# A nanobody against a bacterial multi-ubiquitin domain-containing protein

A tryptophan in a short helix near the C-terminus was the most distinctive residue of the site on the target, a bacterial multi-ubiquitin domain-containing protein. The binder was a nanobody, and both chains were numbered sequentially, without an antibody numbering scheme. All structures and binding effects were computed rather than measured.

Target: MAKDIITYFVDGEEQTTEEHKLTVAQILENAGFTPATDYILTRQNGHHDFTDYNQEVPLRNGEKFTTRFIGVTPTSWVK

Starting nanobody: QVQLQESGGGLVQAGDSLRLSCTTSGSSFRNLIMGWFRQAPGEEREFGASINGGDSTNYADSVKGRFTISRDNAKNTVYLQMNSLKAEDTAVYYCAAAEPLRGRAGNYRVYWGQGTQVTVSS

Folding the sequences together gives this model.
Amino acid sequence: MAKDIITYFVDGEEQTTEEHKLTVAQILENAGFTPATDYILTRQNGHHDFTDYNQEVPLRNGEKFTTRFIGVTPTSWVK
Amino acid sequence: QVQLQESGGGLVQAGDSLRLSCTTSGSSFRNLIMGWFRQAPGEEREFGASINGGDSTNYADSVKGRFTISRDNAKNTVYLQMNSLKAEDTAVYYCAAAEPLRGRAGNYRVYWGQGTQVTVSS
């Protein structure tokens, strides 16, 4: 039997899953934002940041997320 | 690929305020660490201030308390509010962006603007 594929977006990049929910960390890392703890995940039109990386997020087709980098700031800004 | 454009420089008197702006294009602004640097004639470029995607800031001791960095993610713009300007603040001010390389923690690609002149007369 075919499984339902859920399509969602992180920073505008398409993601797919067969899961009905993923953790915040899974959403970030599956999209290439590693380690997840260097990033804040937010629903694109939401005003609340996800604060628990182990929190499960129910997914619907067309869901859109954005990220903000909060990892270590470089000590040297040499190109 | 990130492009940076500074504005807001000029000639002011000691004690004045001035606000610099830097608009970005070409990449996700939210994931850039934004910074302001400055370079006086005959000197090395020096760090002034930085702000990350979570609004955590750092300042050089020479500007702490007088300069404020902020960002507006909706406008892809970082600001430097410079108060109580002194002659020693005279420099070319450069906007910079550090783009974290995905999958490589602690590694960044750095982009620089062309600079804007700030001159503070006594």

Each mutant was built on, and compared with, the best design so far, called the reference.

## CDR1, CDR3 and the strand around target F69

The predicted change in binding for N31->G + Y108->A was a large decrease. Binder N31 had hydrogen-bonded to target D11, T67 and the F69 backbone, while Y108 had rested against target F69 and P74. With both side chains cut away, the mutant could not be placed reliably on the target, and their separate contributions remained unknown.

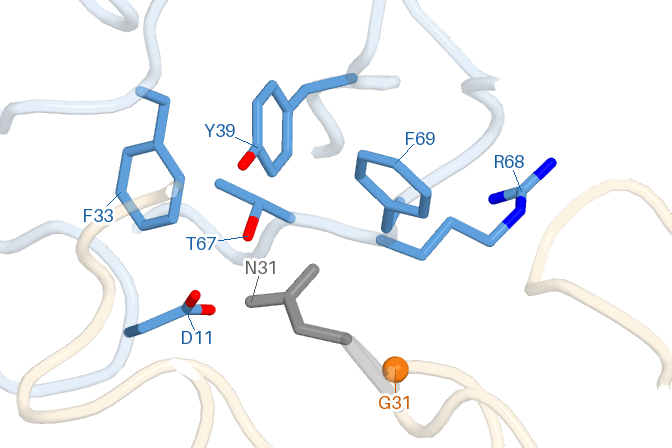
N31->G near target D11, T67 and F69, with the old side chain in gray, the new in orange and target residues in blue. Here and below, any dashes link polar atoms that lie close in one sampled model; the text counts only contacts that most of the models share.

Following S28->R + R30->G, predicted affinity rose above that of the reference. Binder S28 had made no lasting contact, whereas arginine formed salt bridges with the acidic target residues D11 and E13. Binder G30 gave up the old packing against target T66 and R68 but kept its backbone hydrogen bond to F69. Moving positive charge away from an arginine and toward carboxylates may have helped. Both mutations were carried forward.

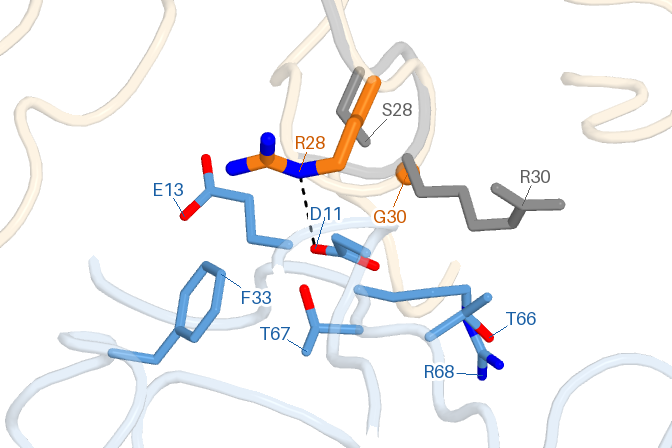
S28->R + R30->G with target D11, E13, T66 and R68.

The N31->L + A98->L + A105->P mutant was predicted to gain affinity. Binder L31 exchanged hydrogen bonds to target D11 and T67 for packing against F33, Y39 and T67, a largely aromatic patch that should suit leucine. L98 met target P74 and W77 as alanine had, with more nonpolar surface. P105 settled against target T34 and P35, where alanine had only grazed P35. All three entered the reference, with no way to divide the credit.

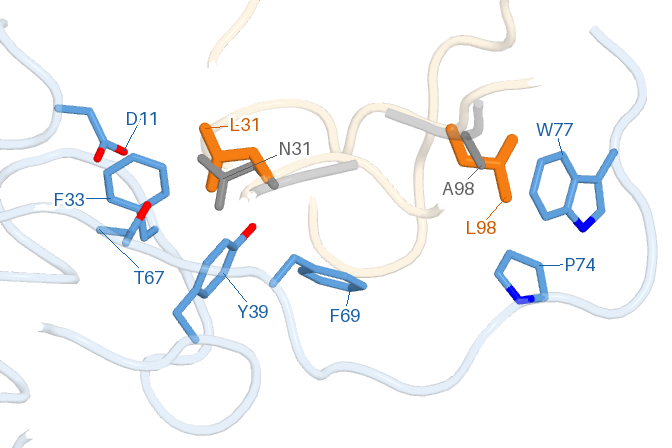
N31->L and A98->L among target F33, Y39, T67, P74 and W77.

For R28->A + S50->L, the computed result was a large loss of binding. Alanine lacked binder R28's salt bridge to target D11 and its hydrogen bond to the T67 backbone. L50 touched target T73 instead of W77, and binder I33 and A96 also lost W77. Both the missing charge and the disturbed tryptophan packing could have contributed.

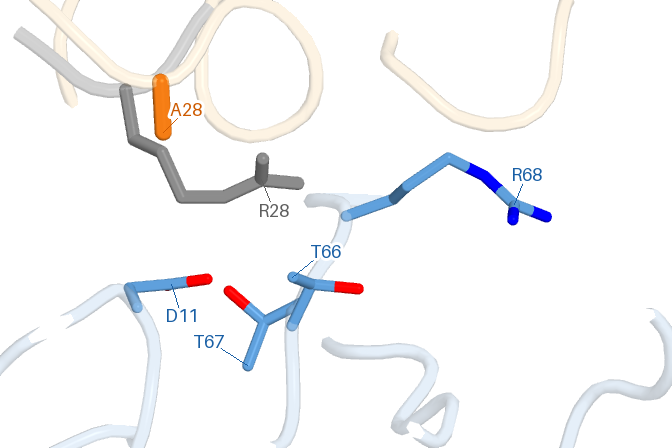
R28->A beside target D11, T66 and T67.

## CDR2, CDR3 and the backbone around target G32

The R102->P + G103->R mutant performed about on par with the reference in the prediction. Binder R102 had formed a salt bridge with target E13, hydrogen-bonded to the A31 backbone and packed against G32 and F33; proline only brushed G32. R103 kept glycine's backbone bond to target G32, packed against that residue and added a hydrogen bond to the target's N30 backbone. A gain may have offset a loss, and neither mutation was retained.

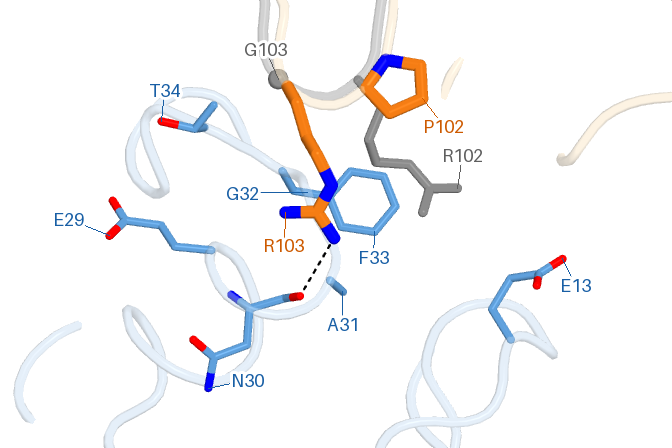
R102->P + G103->R with target E13, N30, A31, G32 and F33.

Bearing G53->P + V110->T, the binder was predicted to bind far less strongly, and no dependable pose emerged. Binder G53 had hydrogen-bonded through its backbone to target R68 and F69, and V110 had touched target K79. Proline has no amide hydrogen and restricts the backbone, so it was the likelier cause, although it was not tested alone.

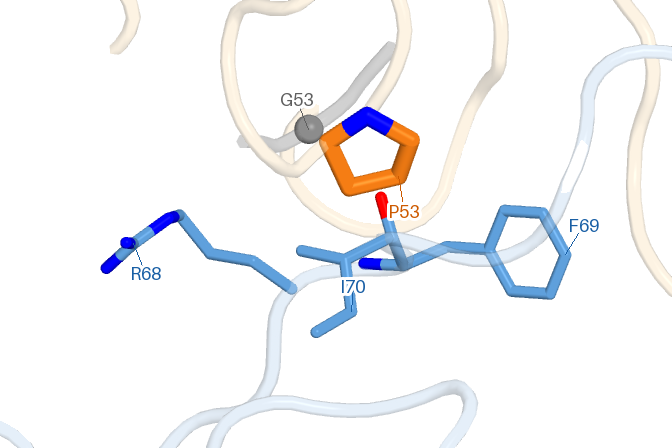
G53->P near target R68, F69 and I70, with the mutant laid onto the earlier design's pose.

The modelled change in binding for G103->R + V110->E was an increase. Binder R103 again reached the backbone of target N30 and lay against G32, this time with R102 still present. Arginine plausibly suited the backbone carbonyls at this helix end. E110 only skimmed target W77, where valine had met K79. Binder F47 picked up target W77 and V78, and N58 picked up V78, while P105 lost its packing. Both mutations joined the reference.

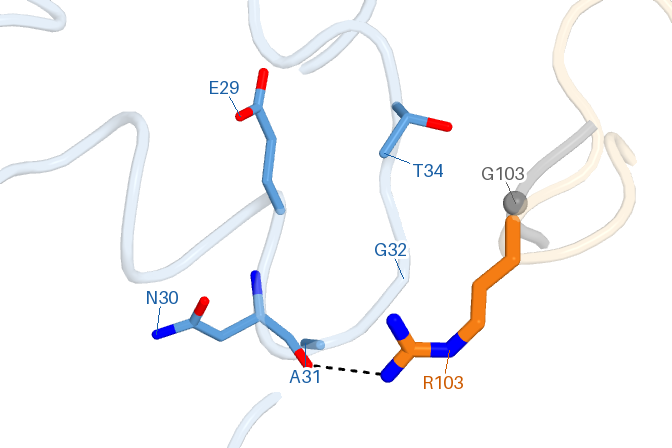
G103->R beside target N30, A31 and G32.

After R28->Y + G53->D, predicted affinity fell sharply. Binder R28 no longer held a stable contact in this reference, whereas tyrosine touched target D11 and T66 and hydrogen-bonded to the G12 backbone. D53 kept the backbone bond to target F69 and formed a salt bridge with R68. Elsewhere, binder L31 lost target T67, and F47 lost W77 and V78. The new contacts may have come at the cost of the wider fit.

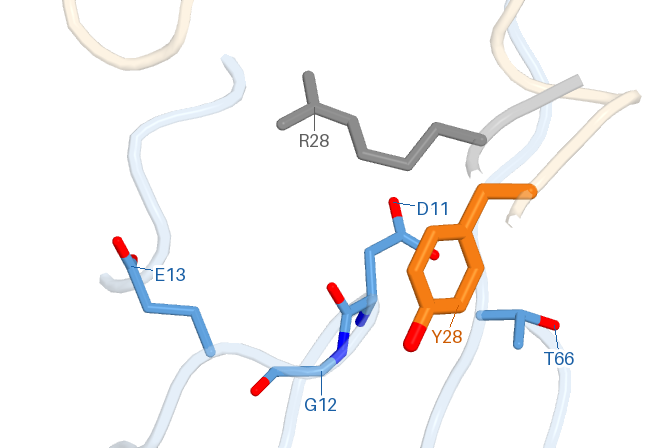
R28->Y with target D11, G12 and T66.

The G53->W + R103->L mutant was expected to lose much of its affinity. Binder W53 leaned on target R68 but lacked glycine's backbone bonds, and neighboring N52 let go of target I70. L103 stayed against target G32 but, with no polar side chain, lost the hydrogen bond to the N30 backbone. Packing seemed a poor substitute for these bonds.

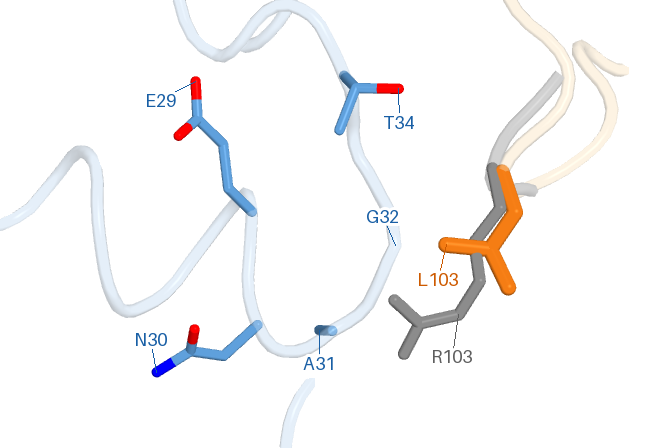
R103->L beside target N30 and G32.

## The surroundings of target W77 and I70

Modelling of S50->D + Y108->H gave a large loss relative to the reference. Binder S50 had simply rested against target W77; aspartate added a hydrogen bond to it and touched T73. H108 kept target P74 but lost F69, and binder F47 and N58 left the W77–V78 patch. A charge beside nonpolar residues and a smaller ring at 108 were both plausible costs.

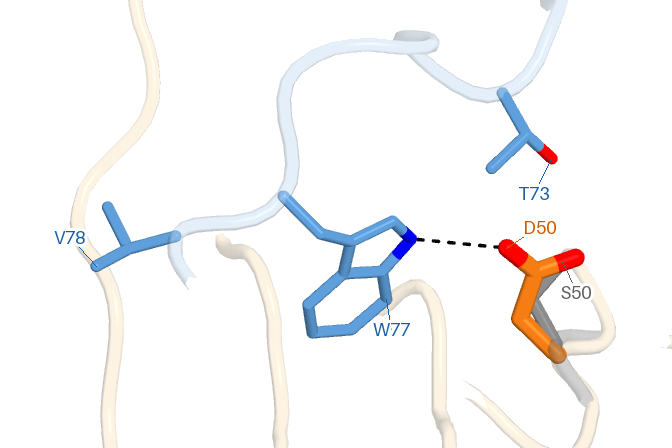
S50->D with target T73, W77 and V78.

The S50->N + R103->E mutant performed worse than the reference in the prediction. Binder N50 kept the packing against target W77 and hydrogen-bonded to its backbone. E103 lost arginine's hold on target N30 and G32, as might be expected of a carboxylate facing backbone carbonyls. Binder P100 also lost target Y39.

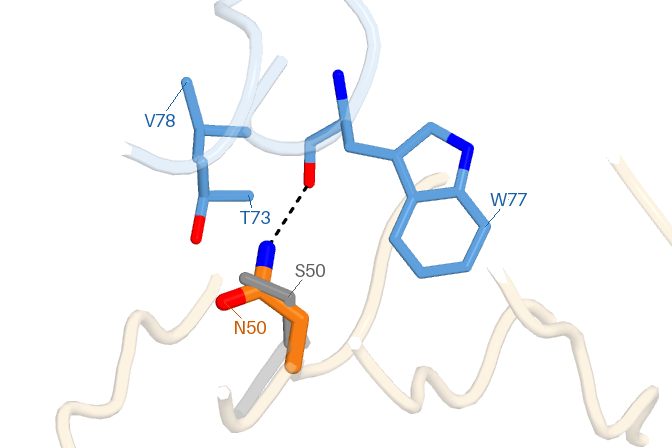
S50->N with target T73, W77 and V78.

With S50->D + G53->Y + G54->F, the binder's computed binding was far weaker. Binder D50 again hydrogen-bonded to target W77, and F54 covered target I40, R68 and I70, where glycine had hardly touched F69 and I70. Y53, however, traded glycine's backbone bonds for packing against target R68, and binder N52 lost target I70. As with tryptophan at 53, bulk may have pushed CDR2 off the target's backbone.

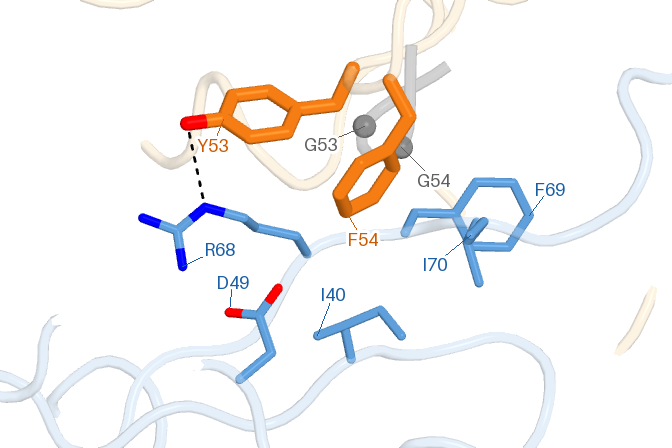
G53->Y + G54->F near target I40, R68, F69 and I70.

## The aromatic face formed by target F33, Y39 and F69

For L31->F + P100->E + R104->K, the predicted change in binding was a large decrease. Binder L31 had nestled among target F33, Y39, T67 and R68, whereas phenylalanine touched only D11, suggesting that the ring did not fit. E100 kept target F69 and replaced proline's packing on Y39 with a hydrogen bond, while binder Y108 lost F69. K104 shed only a marginal contact with target T34.

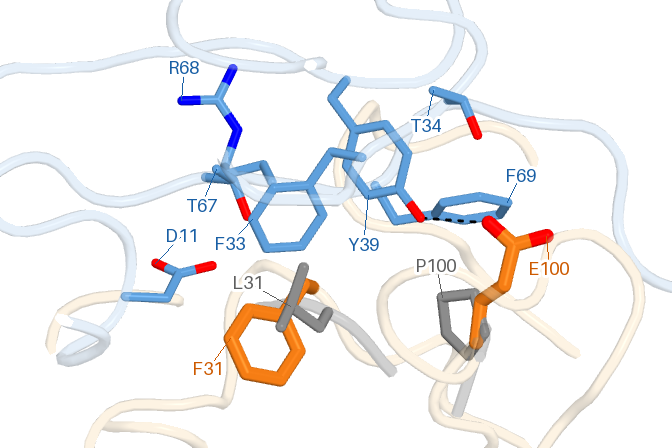
L31->F + P100->E among target D11, F33, Y39, T67 and F69.

Predicted affinity following R102->N + Y108->I dropped far below that of the reference. Neither new residue held a lasting contact: binder position 102 lost target E13, A31, G32 and F33, and position 108 lost F69 and P74. Binder R103 also lost its hydrogen bonds to target N30 and G32. Shortening both side chains apparently loosened much of CDR3.

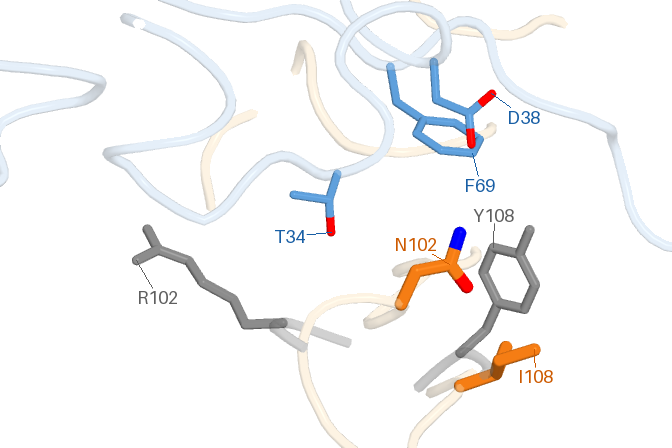
R102->N + Y108->I with target T34, D38 and F69, the old binder laid onto the new pose.

The G54->T + Y108->F + E110->L mutant was predicted to lose affinity. Binder F108 preserved tyrosine's packing against target F69 and P74, while T54 and L110 made firmer contact than their predecessors with target I70 and W77, respectively. Yet binder F47 lost target W77 and V78, and N52 lost its hydrogen bond to the I70 backbone. The contacts at the mutated positions did not themselves explain the result.

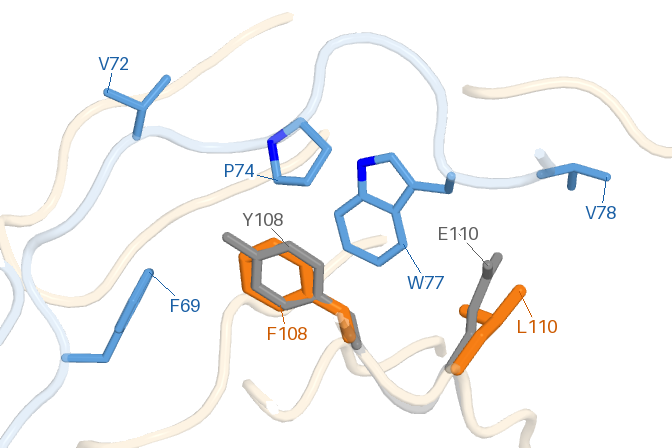
Y108->F + E110->L with target F69, P74 and W77.

For A96->L + L98->F, the calculation returned weaker binding than the reference. Binder L96 met target W77 as alanine had, and F98 added F69 to leucine's contacts with target P74 and W77. Meanwhile, binder I33, N58 and P100 lost target T73, V78 and Y39, respectively. The two larger side chains may have overfilled the space beside the tryptophan.

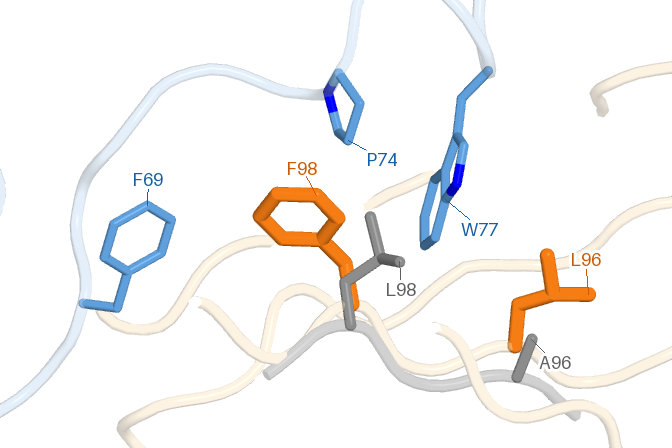
A96->L + L98->F against target F69, P74 and W77.

## What the predictions favored on this target

The best design carried S28->R + R30->G + N31->L + A98->L + G103->R + A105->P + V110->E. It had a confidently modelled interface and was predicted to bind far better than the starting nanobody.

Final nanobody: QVQLQESGGGLVQAGDSLRLSCTTSGSRFGLLIMGWFRQAPGEEREFGASINGGDSTNYADSVKGRFTISRDNAKNTVYLQMNSLKAEDTAVYYCAALEPLRRRPGNYREYWGQGTQVTVSS

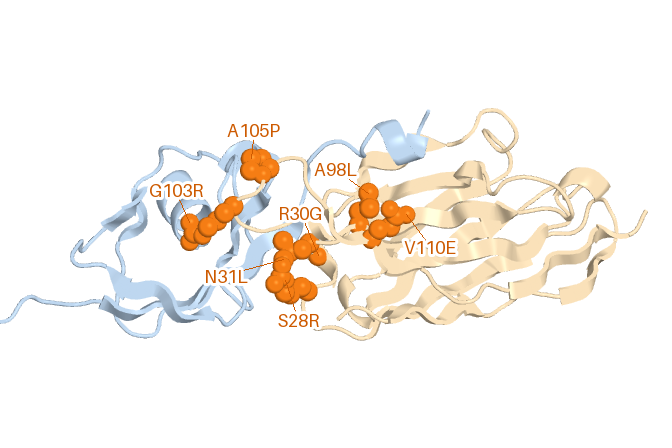
The whole final complex, with the target in pale blue, the binder in pale orange and side chains that differ from the start as orange spheres.

Because mutations always came in groups, these preferences were inferences. The predictions favored a close, mostly nonpolar fit around target W77, supplied by binder I33, F37, F47, A96 and L98, with a small serine at 50. They favored leucine at binder 31 against target F33 and Y39, proline at 100 against Y39 and F69, and a six-membered aromatic ring at 108, tyrosine in the best design, across F69 and P74.

Polar contacts relied heavily on backbone. Binder G30 and G53 paired with target F69, and N52 bonded to I70 and G71. Arginines suited binder 102, reaching target E13 and A31, and 103, reaching N30 and G32. Binder R28, P105 and E110 were retained but had no firm contacts in the final model.

The predictions argued against replacing binder G53 or S50, shrinking the ring at 108, putting leucine or an acid at 103, and adding bulk beyond leucine at 31 or at 96 and 98 together. Above all, they disfavored new local contacts that came at the expense of the backbone hydrogen bonds or the packing around target W77.